Researcher: The starting design is a nanobody against the YlxP-like protein from Listeria kieliensis.

Target: MIIRAVAAEWIIHDAMNLKEKRSVLKRVLTRTRQKYNVSIAETAFKEKWQRTEVSFAVVSDTRVQCEKETEQVLSFLDSFPEWERIKTEADWV

Starting nanobody: QVQLVETGGGLVQAGGSLRLSCAASGRTSNITSMAWFRQAPGTEREFVALILLDEDTFYADSVKGRFVISRDNDKNMAYLQMNSLKSEDTAIYYCGARQRGSRSYYKRTKNADYWGQGTQVTVSS

Modelled complex:
Amino acid sequence: MIIRAVAAEWIIHDAMNLKEKRSVLKRVLTRTRQKYNVSIAETAFKEKWQRTEVSFAVVSDTRVQCEKETEQVLSFLDSFPEWERIKTEADWV
Amino acid sequence: QVQLVETGGGLVQAGGSLRLSCAASGRTSNITSMAWFRQAPGTEREFVALILLDEDTFYADSVKGRFVISRDNDKNMAYLQMNSLKSEDTAIYYCGARQRGSRSYYKRTKNADYWGQGTQVTVSS
């Protein structure tokens, strides 16, 4: 059992209040959960308008497969034009 | 319809400090972030610091701990306090701003909707 945990920080470009930020997050997280079998959530900066941390975990039987799935999820998250990734931390659990 | 004007550049000895100012004028109500970039001769423009509407800040690794970005939203100003200056900090410093509704999908560490004309900072050893 191999688990990779990822925490990424994002800037949400045009949010000018929490409601606008949360709308972006809800859409992104919902679509990610629909496409990938990962545990994913906002894990920091919940009261900030233009900043968030989104974390997820990937489980597999090899490190190579965990890294592959991690890159796929990050690439999908990066595809949303409403936000920009500025920091990524990943660890083996 | 946003104009940005930088001031505060000049010559300073290594180890010294400078404070840059950026005044925004025009239609400033939709500015969602302000940033500083720099460019030395023969190099690409590089990101220095970014400040968001709610005043969160981000820095390039090369300046972290030495430079502080701040803003005064009432005056439509952004500032860059530069401490412990090194010769490699010598560059033209540009203020940039992002406006809400921009359709350009760019990284804020690479680009802005509006740019100032720049102010020269020269650090002598």

How does it sit?

Modeller: All structures here are computed, and each mutation's effect is inferred from a prediction rather than measured. Numbering runs sequentially along each chain, not by an antibody scheme.

The nanobody's CDR2 lies along the target's K48 to R51 stretch, with its L52 and F58 covering a hydrophobic patch around target I11. From CDR1, T32 hydrogen-bonds to target H13 and Q50. In CDR3, R98 and R100 form salt bridges with target D14 and E20, while R108 spans target I11, H13 and E84. Each variant is compared with the reference, the best design so far.

Researcher: What does L53P do in CDR2?

Modeller: L53 rests against target M16 and W49, and its backbone hydrogen-bonds to target Q50. Predicted affinity is lower with proline, and the nanobody can no longer be placed reliably. Proline lacks a backbone NH and restricts the loop's shape, which probably disturbs both the bond and the hydrophobic fit.

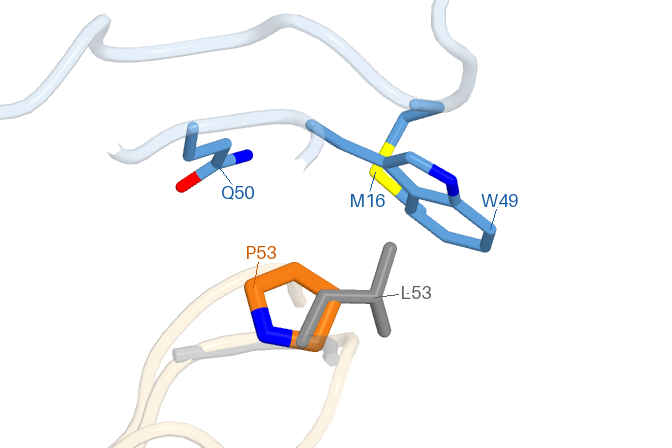
L53P is shown near target M16, W49 and Q50, with the old side chain gray, the new one orange and target residues blue. Dashes in these pictures mark polar contacts in a single prediction; only those that persist from model to model count as bonds in the text.

Researcher: What about S29L in CDR1 with S102T in CDR3?

Modeller: S29 only grazes target M16, and S102 grazes target D14. The pair is predicted to be harmless but no help, so the reference stays. Neither new residue keeps a consistent contact. Binder G101 loses its bond to target D14, while binder N30, T32 and T109 gain contacts with target M16, D14 and E84, respectively, perhaps compensating.

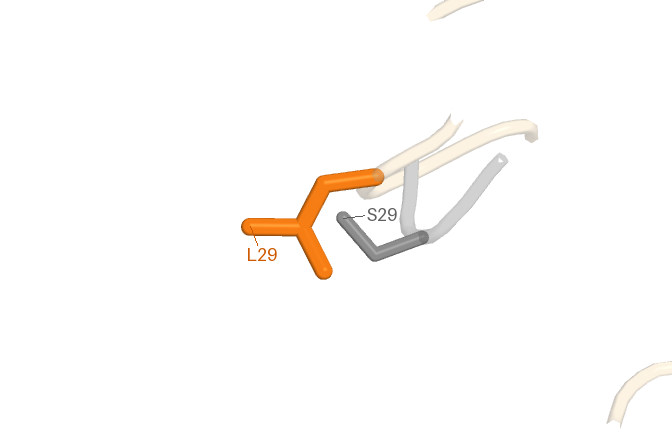
S29L is shown, with no target residue close enough to draw.

Researcher: And K107R in CDR3?

Modeller: K107 lies against target E84. Predicted affinity is about the same, and lysine stays. The arginine leans on target P81, and binder T109 takes over at E84. Binder R98 loses its salt bridge, Y105 its contact and R108 a hydrogen bond, so this looks like an even trade.

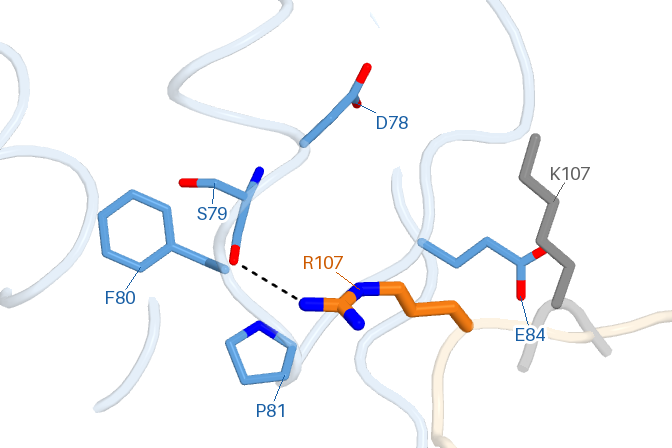
K107R is shown with target D78, S79, F80, P81 and E84.

Researcher: How does L52R fare with Y105F?

Modeller: L52 sits against target I11 and Q50, and Y105 against target P81. This variant is far less likely to bind, by the model, and has no dependable placement. A positive charge on the hydrophobic patch, close to target R51, is a plausible cause, but the mutations are not separated.

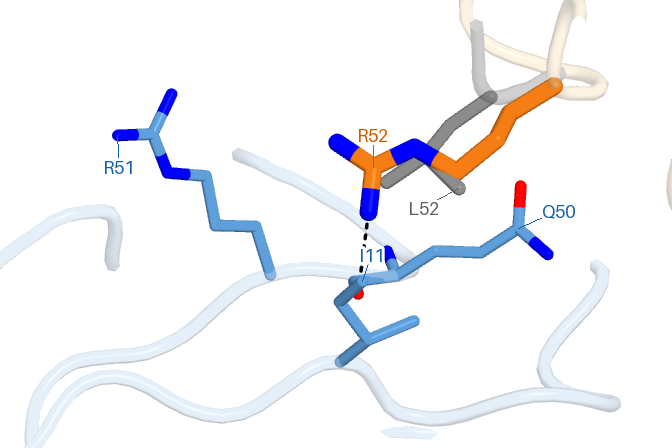
L52R is shown with target I11, Q50 and R51.

Researcher: What about S29L alone?

Modeller: The serine just brushes target M16. Swapping it is expected to leave affinity unchanged, and the reference stands. Leucine makes the same faint contact, probably too far out for its greasy side chain to be buried.

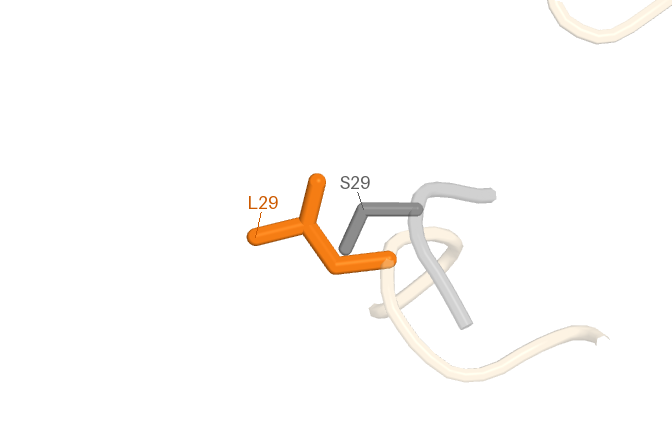
S29L is shown, with no target residue within drawing range.

Researcher: What happens with L52Y and F58L?

Modeller: Both old residues touch target I11, with L52 also meeting target Q50, and F58 meeting target R51 and I86. Together the mutations are expected to reduce affinity sharply. No reliable binding arrangement emerges. Enlarging one side chain while shrinking its neighbour may spoil their shared fit over the patch.

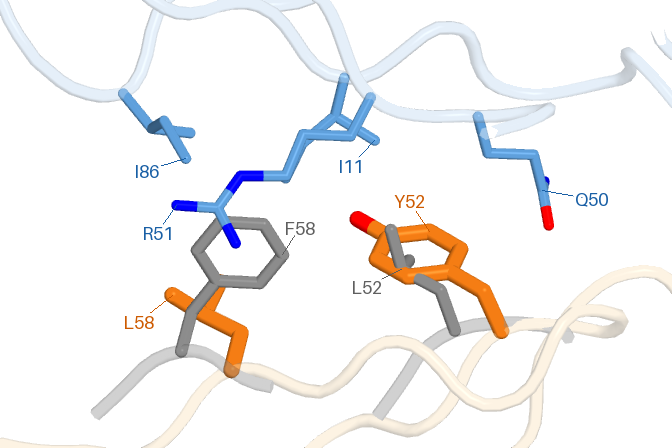
L52Y and F58L are shown with target I11, Q50, R51 and I86.

Researcher: And L52Y by itself?

Modeller: It replaces the same leucine against target I11 and Q50, and is predicted to be harmless, though not worth keeping. Tyrosine holds both contacts, and binder R108 reaches target I86. Binder T32 and L53 lose their backbone bonds to Q50, and R98 its salt bridge. Since the ring is tolerated, the previous loss points to F58L, alone or in combination.

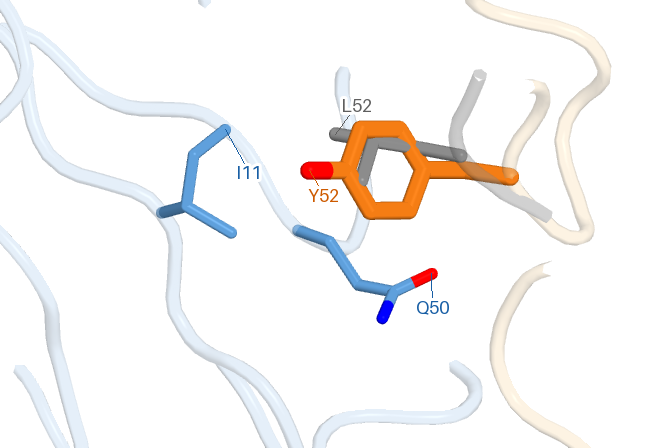
L52Y is shown with target I11 and Q50.

Researcher: What does T32R do in CDR1?

Modeller: T32 hydrogen-bonds to the backbone of target H13, and its own backbone bonds to target Q50. Predicted affinity is much lower, and the placement becomes uncertain. A small hydroxyl-bearing residue suits such a close approach, whereas arginine probably has no room.

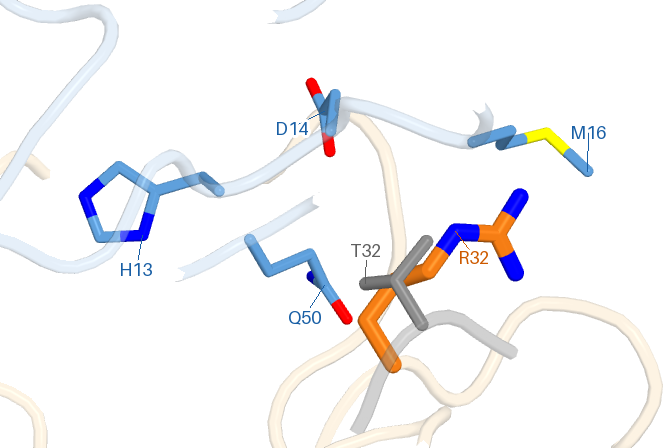
T32R is shown with target H13, D14, M16 and Q50.

Researcher: How about D54T with K107R?

Modeller: D54 rests on target W49 and hydrogen-bonds to its backbone, while K107 touches target E84. The pair is predicted to be harmful, leaving no trustworthy complex. K107R alone was neutral, so suspicion falls on D54T. Threonine is short and branches next to the backbone, which may put that hydrogen bond out of reach.

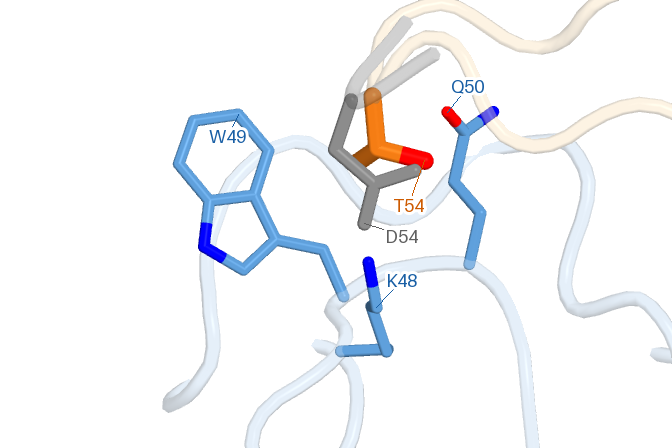
D54T is shown with target K48, W49 and Q50.

Researcher: And D56W in CDR2?

Modeller: D56 forms salt bridges with target K48 and R51. With tryptophan the nanobody is less likely to bind, by the model, and settles into no clear position. The likely cost is replacing the partner of those positive charges with a bulky, neutral ring.

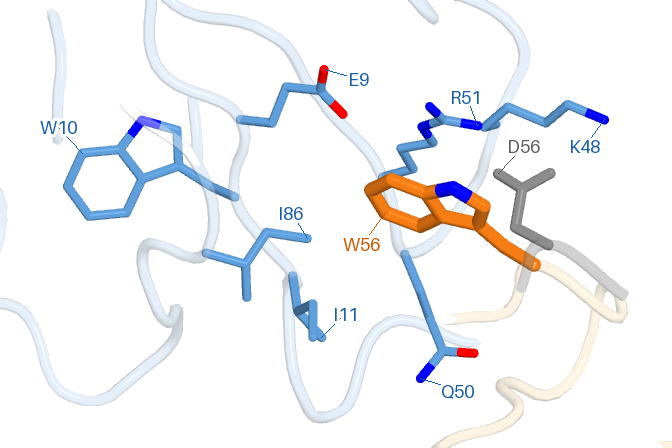
D56W is shown with target E9, W10, I11, K48, Q50, R51 and I86.

Researcher: What does S29Q do?

Modeller: S29 makes only its glancing contact with target M16. Predicted affinity holds level, so serine stays. Glutamine grazes M16 too. With polar and hydrophobic replacements behaving alike, this position appears peripheral.

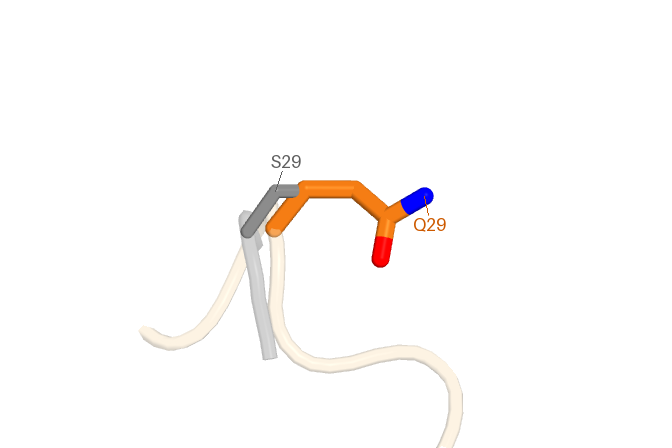
S29Q is shown, with no target residue near enough to include.

Researcher: What about F58L with R100F?

Modeller: F58 covers target I11, R51 and I86. R100 lies along target D14 and M16 and forms a salt bridge with target E20. The combination is expected to reduce affinity, and its placement is unreliable. It removes both an aromatic cover and a charge pair, and either could account for the drop.

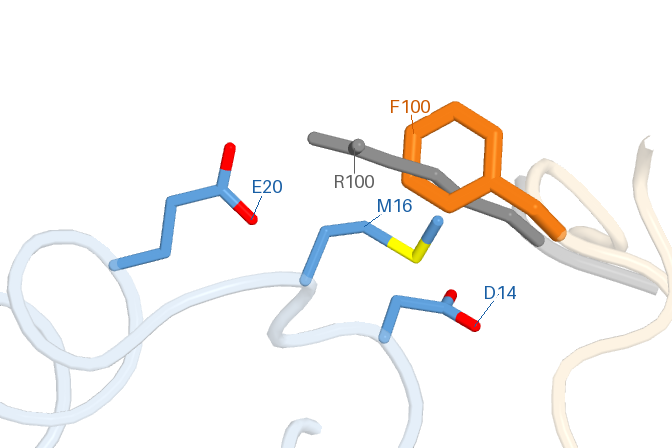
R100F is shown with target D14, M16 and E20.

Researcher: How does Y105N fare in CDR3?

Modeller: The tyrosine leans on target P81. Predicted affinity is higher with asparagine, and this becomes the reference. N105 has no persistent target contact here. Binder R98 also loses its salt bridge to target D14, K107 its contact with target E84, and R108 a bond to target H13. The contacts don't explain the gain, though the ring is evidently dispensable.

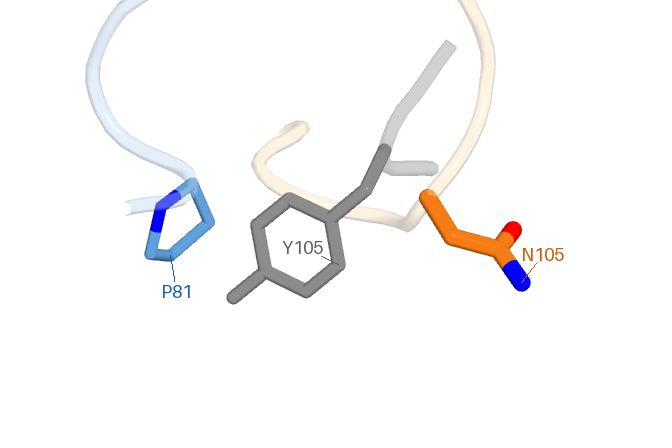
Y105N is shown with target P81.

Researcher: What does G101E do to that design?

Modeller: G101 hydrogen-bonds through its backbone to target D14. The mutation is predicted to be harmful and is dropped. Glutamate makes no lasting contact, although binder R98 regains its salt bridge and N105 touches target P81. The loop may need glycine's flexibility, and an acid near D14 could be repelled.

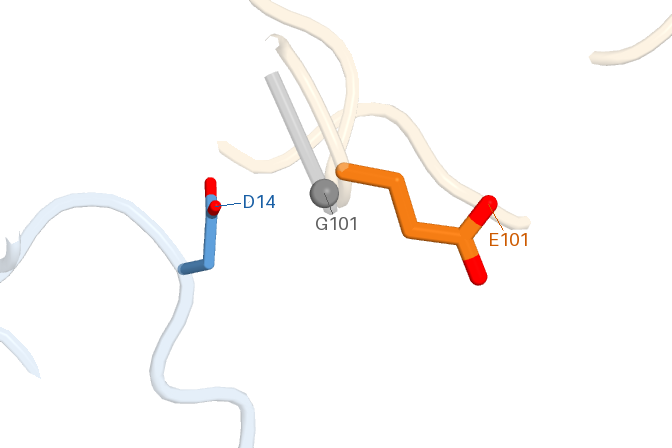
G101E is shown with target D14.

Researcher: And next door, S102H?

Modeller: S102 only skims target D14. The variant is about as likely to bind, by the model, and is not kept. Histidine finds no stable partner, while binder T109 gains a backbone bond to target E84. The side chain here seems to matter little.

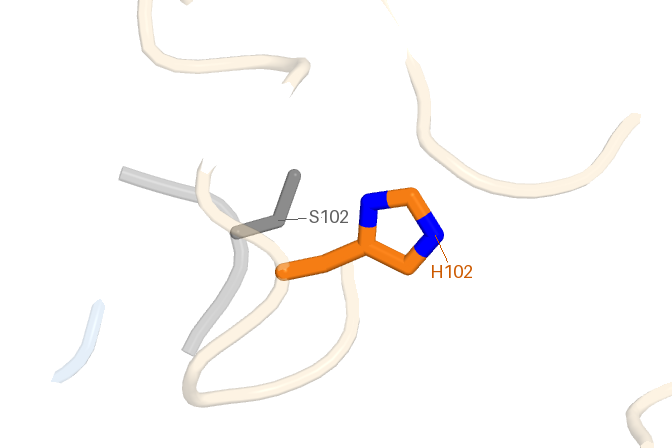
S102H is shown, with no target residue close enough to appear.

Researcher: What happens with D54Q?

Modeller: In the reference, D54 hydrogen-bonds to the backbone of target W49. The mutation is expected to enhance affinity greatly, and it joins Y105N in the new reference. Glutamine keeps that bond and also lies against target K48 and W49. Binder R98 and K107 recover their contacts with target D14 and E84. A longer, flexible side chain probably bonds and packs in a way that stubby threonine could not, and negative charge appears unnecessary.

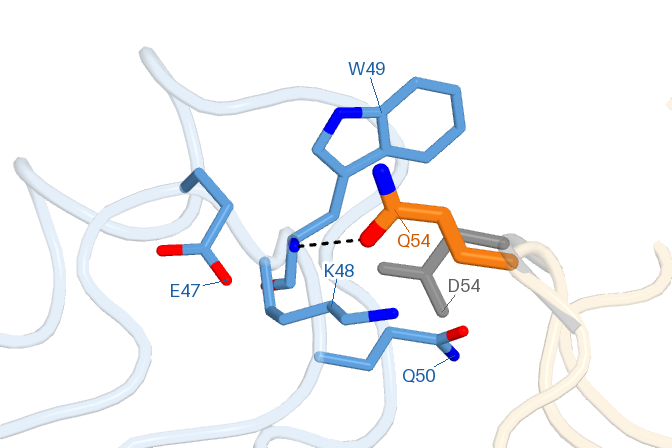
D54Q is shown with target E47, K48, W49 and Q50.

Researcher: How does K107R behave in this background?

Modeller: K107 is again beside target E84. Predicted affinity hardly moves, so the reference keeps lysine. Arginine hydrogen-bonds to the backbone of target D78, and binder T109 engages E84. Either long, basic residue seems acceptable.

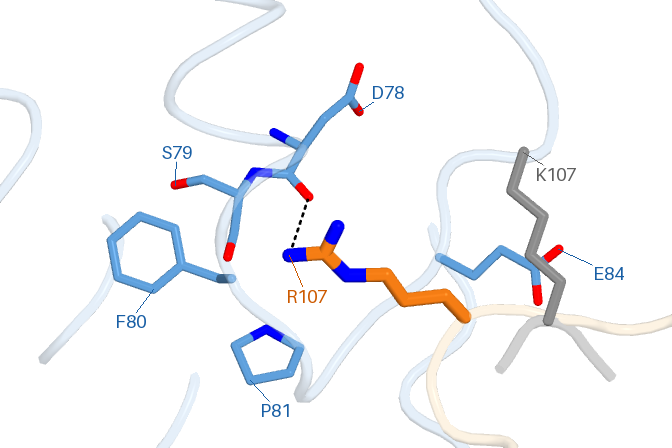
K107R is shown among target D78, S79, F80, P81 and E84.

Researcher: What about L52F with F58Y?

Modeller: L52 touches target I11 and Q50, and F58 now touches target I11 and I86. This variant is less likely to bind, by the model, and is set aside. F52 additionally reaches target R51, but Y58 loses I11, and binder D56 loses its salt bridges to target K48 and R51. New hydrogen bonds from binder T57 to target R51 and from T109 to target E84 apparently don't compensate. The adjacent rings may crowd this area, though neither mutation is isolated.

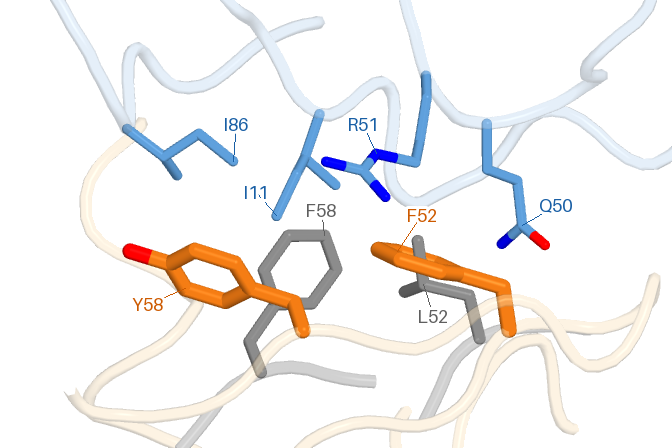
L52F and F58Y are shown with target I11, Q50, R51 and I86.

Researcher: And T57A in CDR2 with R108I in CDR3?

Modeller: T57 has no regular target contact. R108 lies against target I11, H13 and E84, with a backbone bond to E84. The pair is predicted to be helpful and becomes the reference. A57 remains out of contact, while I108 keeps I11, H13 and the backbone bond. Binder T32 gains a hydrogen bond to target D14, and T109 bonds to E84. A compact hydrophobic residue may suit the I11 patch better than arginine, but the credit belongs to the pair.

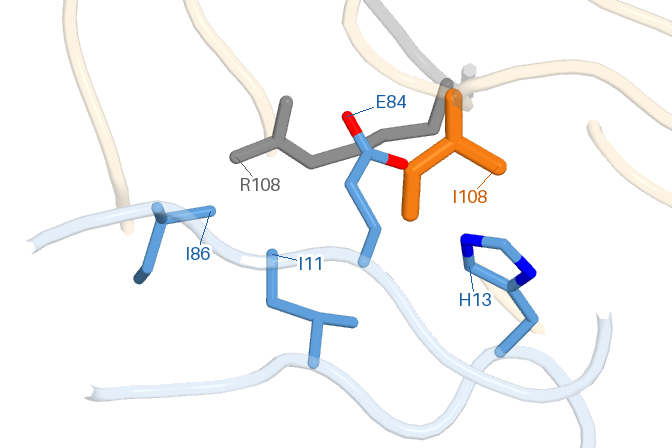
R108I is shown with target I11, H13, E84 and I86.

Researcher: Which design is best overall?

Modeller: That one, carrying D54Q, T57A, Y105N and R108I. Its predicted affinity is far higher than the starting design's, and its interface is modelled with confidence.

Final nanobody: QVQLVETGGGLVQAGGSLRLSCAASGRTSNITSMAWFRQAPGTEREFVALILLQEDAFYADSVKGRFVISRDNDKNMAYLQMNSLKSEDTAIYYCGARQRGSRSNYKITKNADYWGQGTQVTVSS

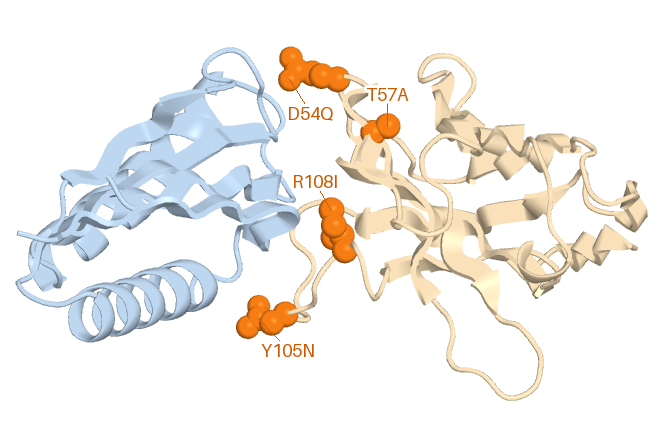
The final complex is shown with the target pale blue, the binder pale orange and the side chains that differ from the start as orange spheres.

Researcher: So what does this target want from a binder?

Modeller: The predictions favor hydrophobic cover for target I11 and I86, supplied by binder L52, F58 and I108, and for target M16 and W49, supplied by L53. Around that core they favor a small hydrogen-bonding residue at binder position 32, glutamine at 54 and glycine at 101. Charges are matched, with binder D56 facing target K48 and R51, and binder R98 and R100 facing target D14 and E20. Binder I108 and T109 hold target E84 through hydrogen bonds.

At the edge, asparagine is preferred to tyrosine at binder position 105, and in the final complex it does touch target P81. Binder positions 29, 102 and 107 tolerate the replacements tried.

The predictions argue against proline at 53, arginine at 32, tryptophan at 56 and glutamate at 101. Evidence from paired mutations also cautions against arginine at 52, threonine at 54, and replacing F58 or R100.